User: The target is a bacterial 8-oxo-dGTP diphosphatase: MILYSLMKEVAAAIILDDEKRILLARRKTGEVLAGYWEFPGGKIEDGETPQQCIERELFEELNVKSVGKKILGEIIYHYNRNKIKLIGVLTDLIDKNFLLTVHDKILWVSSTKVLNYNLAPADVVLFQKIRRYIKNV

The starting binder is a nanobody: QVQLQESGGGLVQAGGSLRLSCAASGNTFSDLNIGWYRQAPGKEREFVAAIDSDGRTNYADSVKGRFTISRDNAKNTVYLQMNSLKPEDTAVYYCASVANEYWGQGTQVTVSS

Computed backbone of the complex, before any changes:
Amino acid sequence: MILYSLMKEVAAAIILDDEKRILLARRKTGEVLAGYWEFPGGKIEDGETPQQCIERELFEELNVKSVGKKILGEIIYHYNRNKIKLIGVLTDLIDKNFLLTVHDKILWVSSTKVLNYNLAPADVVLFQKIRRYIKNV
Amino acid sequence: QVQLQESGGGLVQAGGSLRLSCAASGNTFSDLNIGWYRQAPGKEREFVAAIDSDGRTNYADSVKGRFTISRDNAKNTVYLQMNSLKPEDTAVYYCASVANEYWGQGTQVTVSS
């Protein structure tokens, strides 16, 4: 019998406005990572591409339609004895009529200010890896 | 600007049904995504259901299969049909729009056992 080590794969939406600001969302009280800011997204389900995952998750979490585009990069993050693969997906919004479900606030922030926010730890590492590519999109 | 007003709340026995209405006034209703939220005493306000401008719907797990959201663009109104009501559905129900910037004043739903 072959044992496979399954690593959870998570997609994070990198969403830019016309001024190249990035969308951040803050987890509300009572949710996992309450009070942390994040790039919105979630766990990739069996049979999904990272882009399909982002499109589904942004509808579920923010009630907006979107298009997942190219992958900007990925990282592996270690939590205690677990690890995840976090994949940054460049994402366009079709509409901006947000309705929040698991977040209590959203902000458009300058790329130079993103790390001033208390991001979820894995999102810090992801952003540090992909920030240079954001200028080229 | 958007103004939202809820109606249709009341007292109902467990297992019963209610239909809530969210009437919108102001600018372009047909472009709005409208959502229902609820807040029970001593609890955080929570998401219930939403409908986008194309009629696509989203539901909280706790209400899937029991609640149905719909919209009538001719009447600038969104409805929440609540079936198989439970005492834990007791809350003030609010409708909201536009990044949760516009809220109605709320309508009380009380489900007795």

Where do they meet?

Advisor: The site spans the target's helical Phe59 and Glu60, loop residues 28–29, 63–65, 95 and 97–101, and Ile106 on a strand. Numbering is sequential along each chain, with no antibody scheme. Every structure and binding effect here is computed, not measured.

User: The first trial changes the binder's arginine 56 to leucine and valine 98 to alanine. Arg56 in CDR2 rests against target Phe59, and Val98 in CDR3 grazes target Phe98. What happens?

Advisor: Predicted affinity rises, and this becomes the parent sequence, the best design so far and the base for further substitutions. Leu56 keeps the Phe59 contact, while Ala98 makes a backbone hydrogen bond to target Asn97. Leucine may suit the aromatic ring, or alanine may let the loop settle, but their effects cannot be separated.

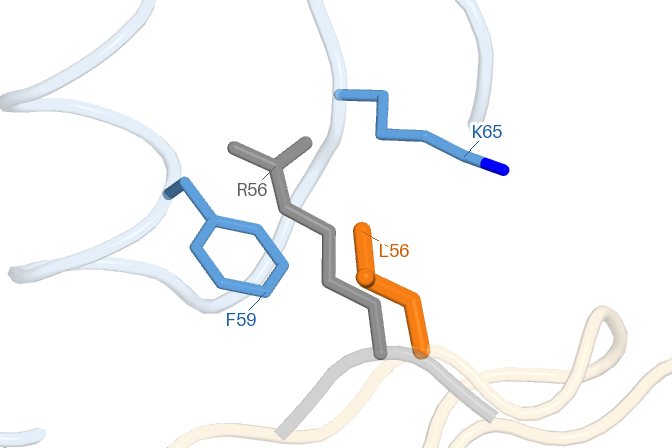
Arginine 56 to leucine near target Phe59 and Lys65, with the old side chain gray, the new one orange and target residues blue. Dashes in these pictures mark polar contacts in a single prediction; the text counts only contacts that most of the models share.

User: What about asparagine 58 to serine in CDR2? Asn58 lies against target Phe59 and hydrogen-bonds to its backbone and to target Asn63.

Advisor: It is a far poorer predicted binder, with no reliable placement on the target. Serine is probably too short to bridge those partners.

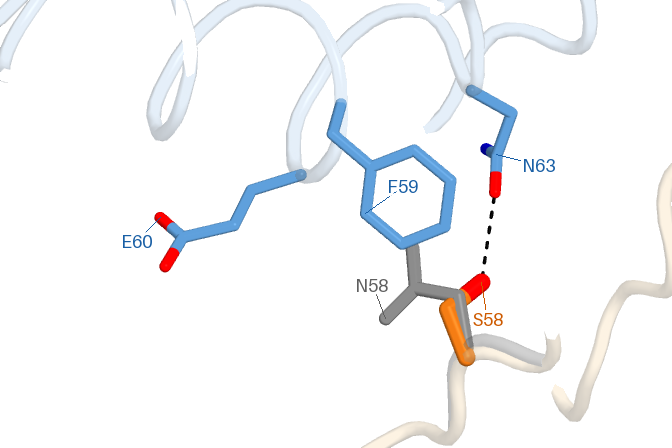
Asparagine 58 to serine, with target Phe59, Glu60 and Asn63.

User: And glycine 35 to leucine? This CDR1 residue just brushes target Leu99.

Advisor: Predicted affinity falls sharply, and the complex's arrangement becomes uncertain. There may be no room for a bulky side chain here.

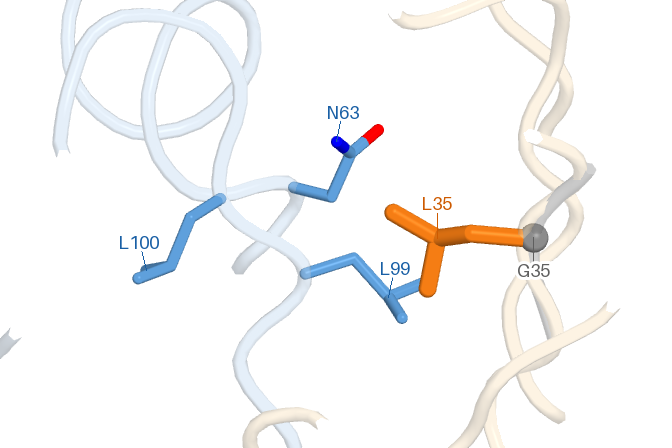
Glycine 35 to leucine, overlaid on the parent's pose, with target Asn63, Leu99 and Leu100.

User: Ala96 in CDR3 also skims target Leu99. How does alanine 96 to threonine fare?

Advisor: It comes out far behind in the prediction. Thr96 has the same faint contact, so the contacts don't explain the loss.

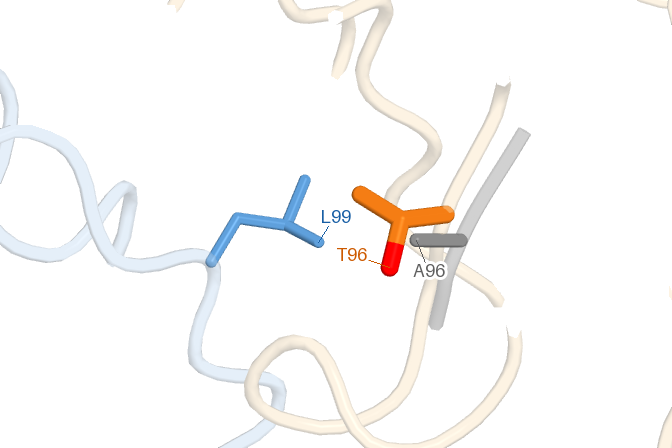
Alanine 96 to threonine, with target Leu99.

User: Next is leucine 32 to aspartate in CDR1, where Leu32 lightly meets target Asn97.

Advisor: Predicted affinity drops steeply, and no dependable binding position emerges. Leucine may support the loop's shape in a way a charged residue cannot.

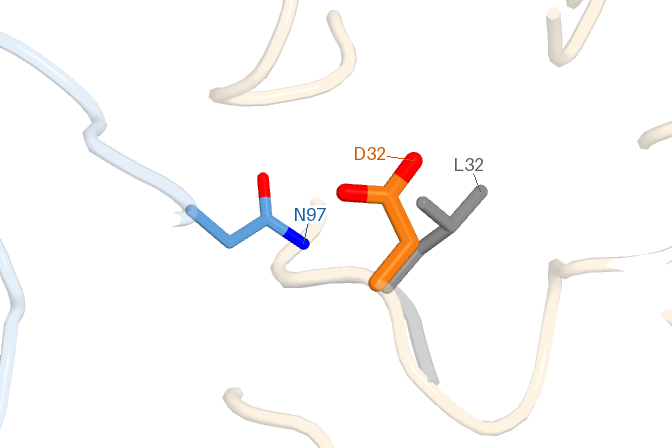
Leucine 32 to aspartate, overlaid on the parent's pose, with target Asn97.

User: What about aspartate 54 to leucine with asparagine 100 to aspartate? Asp54 in CDR2 forms a salt bridge with target Lys65. Asn100 in CDR3 lies against target Leu100 and hydrogen-bonds to its backbone.

Advisor: The pair makes a much poorer predicted binder that the model cannot place with confidence. Leucine cannot form a salt bridge, and aspartate lacks asparagine's hydrogen-bond donor, so either could be responsible.

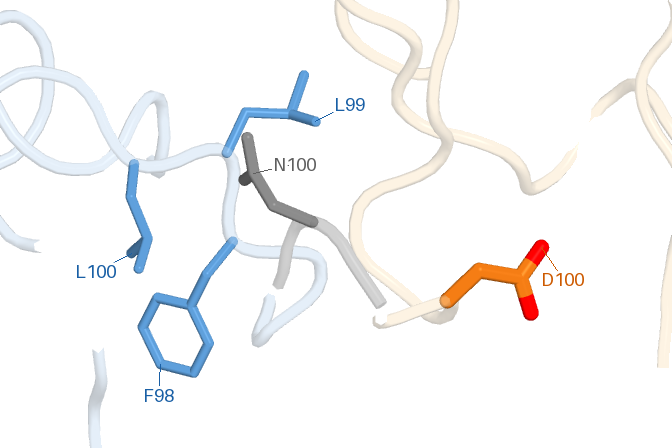
Asparagine 100 to aspartate, overlaid on the parent's pose, with target Phe98, Leu99 and Leu100.

User: And isoleucine 34 to leucine in CDR1? Ile34 makes glancing contact with target Leu99.

Advisor: Predicted affinity is essentially unchanged, and the parent sequence keeps isoleucine. Leu34 makes the same light contact, and the two similar hydrophobic side chains seem interchangeable here.

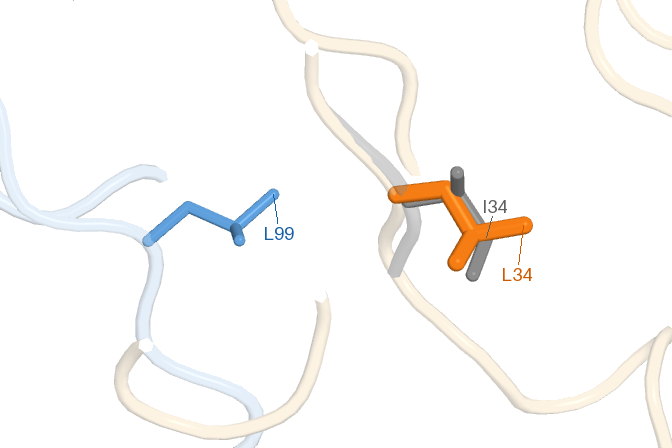
Isoleucine 34 to leucine, with target Leu99.

User: Now take leucine 32 to asparagine with asparagine 33 to glycine, both in CDR1. Leu32 grazes target Asn97. Asn33 hydrogen-bonds to the backbones of target Asn63 and Asn97 and nestles against Asn97 and Leu99.

Advisor: This variant lands far behind in the prediction. Asn32 still grazes Asn97, but Gly33 only brushes Asn97 and Leu99. Position 33's hydrogen bonds vanish, as does the one from binder Asn58 to target Asn63. That loss is a plausible cause, though removing Leu32 may also matter.

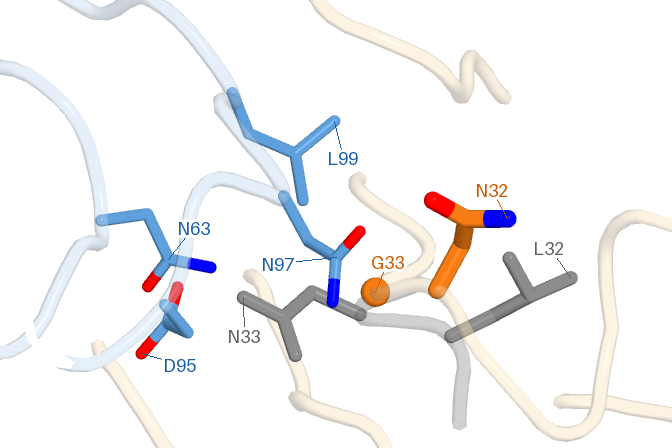
Asparagine 33 to glycine and leucine 32 to asparagine, with target Asn63, Asp95, Asn97 and Leu99.

User: What does asparagine 100 to histidine do, given Asn100's packing and hydrogen bond with target Leu100?

Advisor: Predicted affinity falls. His100 keeps both interactions and adds contact with target Leu99, so the contacts offer no clear explanation. The ring may fit less comfortably than the amide.

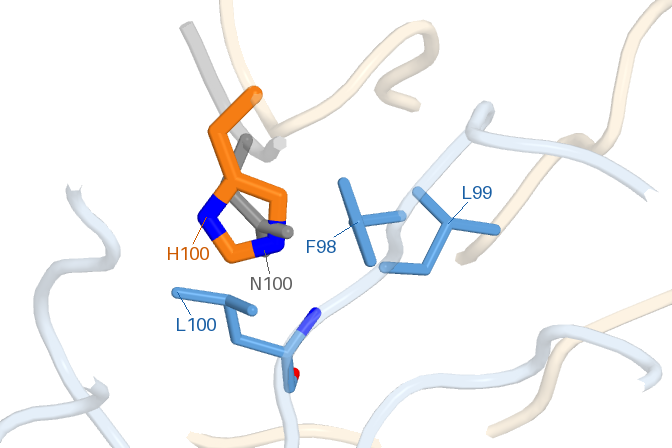
Asparagine 100 to histidine, with target Phe98, Leu99 and Leu100.

User: And asparagine 100 to tyrosine, starting from the same Leu100 contacts?

Advisor: That is a poorer predicted binder too. Tyr100 finds no stable partner, although binder Glu44 in the framework gains a hydrogen bond to target Thr29. Tyrosine is probably too large to take asparagine's place.

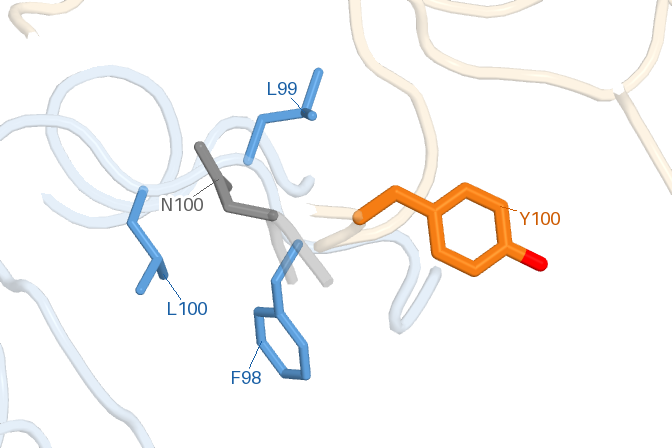
Asparagine 100 to tyrosine, with target Phe98, Leu99 and Leu100.

User: What about aspartate 54 to asparagine, at the salt bridge with target Lys65?

Advisor: Predicted affinity falls a long way. Asn54 hardly reaches Lys65. Since the shape is nearly the same, the negative charge appears to be what counts, which also fits the paired trial containing Leu54.

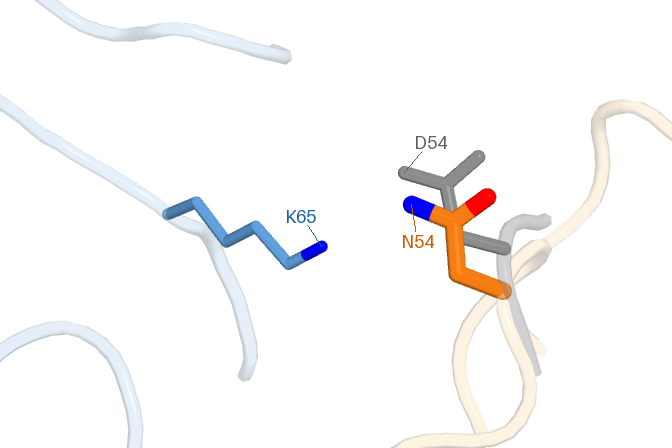
Aspartate 54 to asparagine, with target Lys65.

User: Thr57 in CDR2 skims target Phe59. How does threonine 57 to tyrosine do?

Advisor: It comes out behind in the prediction. Tyr57 still only skims Phe59, and the contacts leave the decline unexplained.

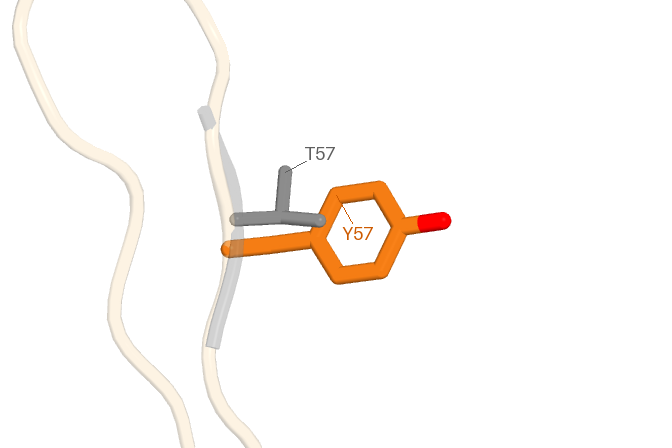
Threonine 57 to tyrosine, with no target residue near enough to draw.

User: Ser97 in CDR3 brushes target Leu99. How does serine 97 to tyrosine do?

Advisor: It is a better predicted binder and becomes the parent sequence. Tyr97 still only brushes Leu99, so no new contact accounts for the gain. The ring might help hold CDR3 in shape.

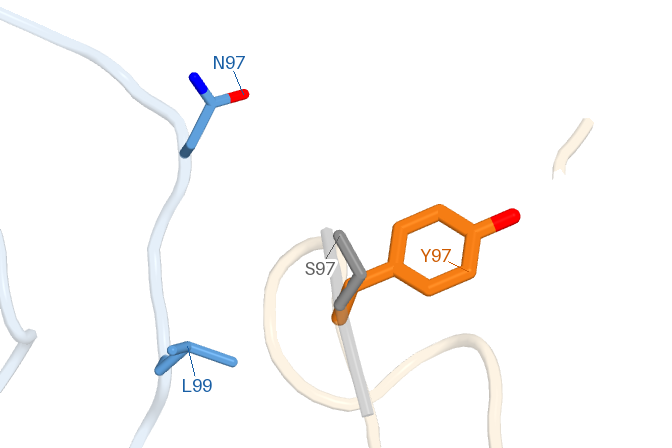
Serine 97 to tyrosine, with target Asn97 and Leu99.

User: Then what about tyrosine 97 to aspartate, at that same light contact with target Leu99?

Advisor: Predicted affinity plunges, and the binder's placement becomes unreliable. Aspartate removes any support from the ring and may put a charge in unsuitable, hydrophobic surroundings.

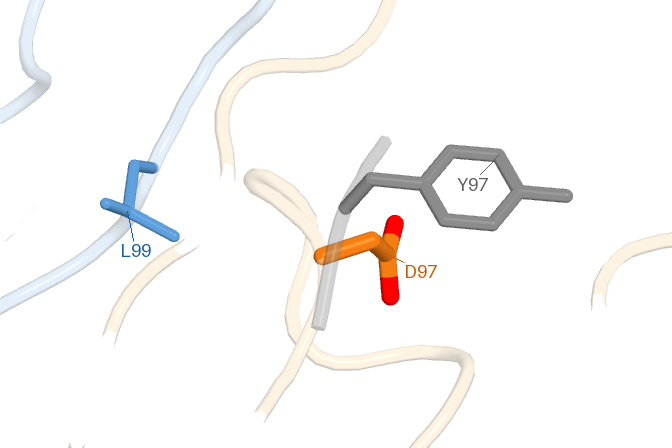
Tyrosine 97 to aspartate, with target Leu99.

User: And asparagine 100 to glycine? Asn100 still sits against target Leu100, bonded to its backbone.

Advisor: The result is a far poorer predicted binder. Gly100 holds no lasting contact with the target. Since larger residues also lose, this spot seems to need asparagine's particular size and hydrogen bonding.

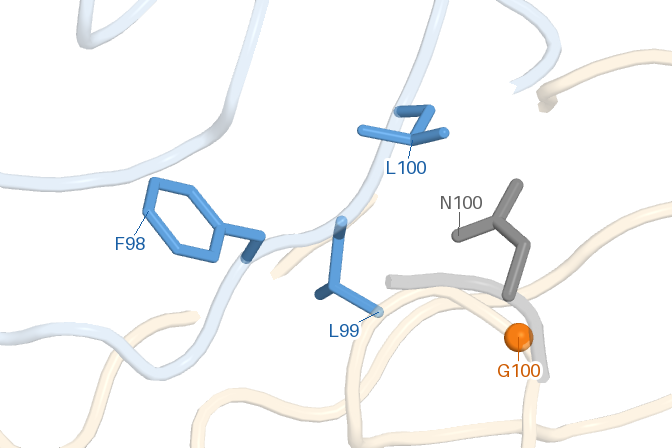
Asparagine 100 to glycine, with target Phe98, Leu99 and Leu100.

User: What about asparagine 33 to glycine alone? Asn33 now hydrogen-bonds to target Asp95 and the Asn97 backbone, and lies against Asn97 and Leu99.

Advisor: It falls far behind in the prediction. Gly33 keeps only faint contact with Asn97 and Leu99. In this parent sequence the substitution is damaging by itself, probably because both the hydrogen bonds and the packing go.

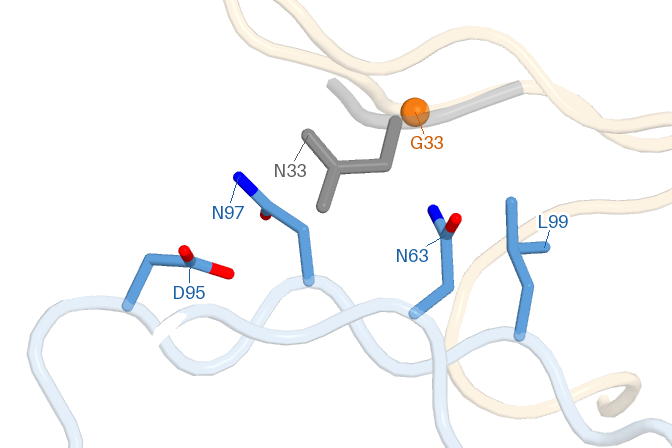
Asparagine 33 to glycine, with target Asn63, Asp95, Asn97 and Leu99.

User: And aspartate 52 to leucine? Asp52 in CDR2 forms a salt bridge with target Lys65.

Advisor: It comes out ahead in the prediction and is carried forward. Leu52 fits against target Phe59, Asn63 and Lys65, and binder Ala50 gains contact with Asn63. The added packing probably outweighs the lost salt bridge, especially as Asp54 still pairs with Lys65.

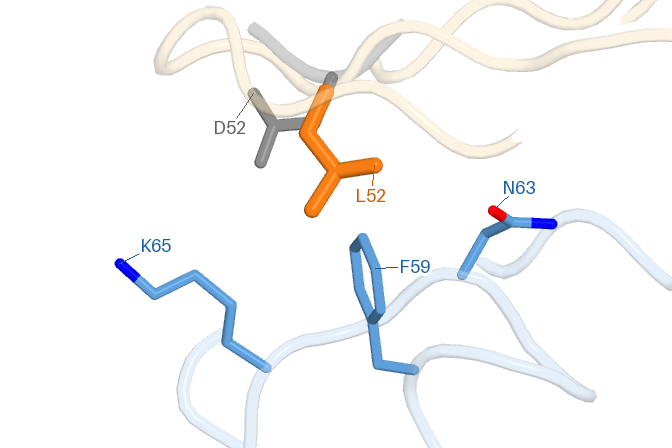
Aspartate 52 to leucine, with target Phe59, Asn63 and Lys65.

User: Which design is best overall?

Advisor: The one carrying Leu52, Leu56, Tyr97 and Ala98. It is a far better predicted binder than the start, with a confidently modelled interface.

Its sequence is: QVQLQESGGGLVQAGGSLRLSCAASGNTFSDLNIGWYRQAPGKEREFVAAILSDGLTNYADSVKGRFTISRDNAKNTVYLQMNSLKPEDTAVYYCAYAANEYWGQGTQVTVSS

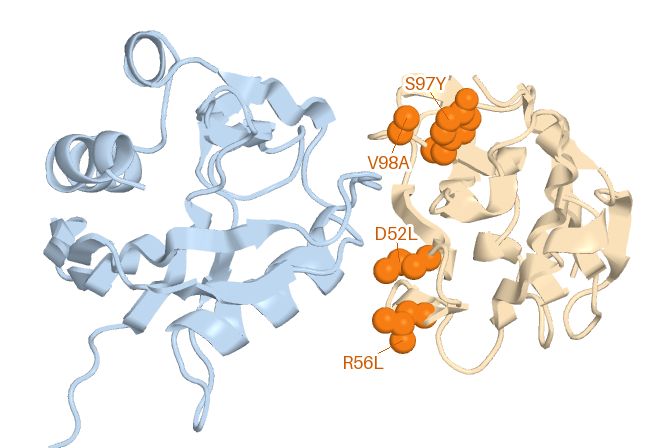
The final complex, with the target pale blue, the binder pale orange and side chains that differ from the start as orange spheres.

User: So what does this target want from a binder?

Advisor: The predictions favor asparagines at binder positions 33, 58 and 100, where compact amides hydrogen-bond to the target's exposed backbone. They favor a negative charge at 54 for target Lys65, and leucine at 52 against target Phe59, Asn63 and Lys65. Tyrosine is preferred at 97, perhaps for loop support. Leu56 and Ala98 are supported only as a pair.

In the modelled complex, binder Asp31, Tyr37 and Ala99 add hydrogen bonds to the target's backbone, and Phe47 lies against target Asn63 and Thr101, though no trial varies them.

The predictions argue against shortening the three asparagines, putting rings at 57 or 100, enlarging Gly35 or Ala96, neutralizing Asp54, or placing aspartate at 32 or 97.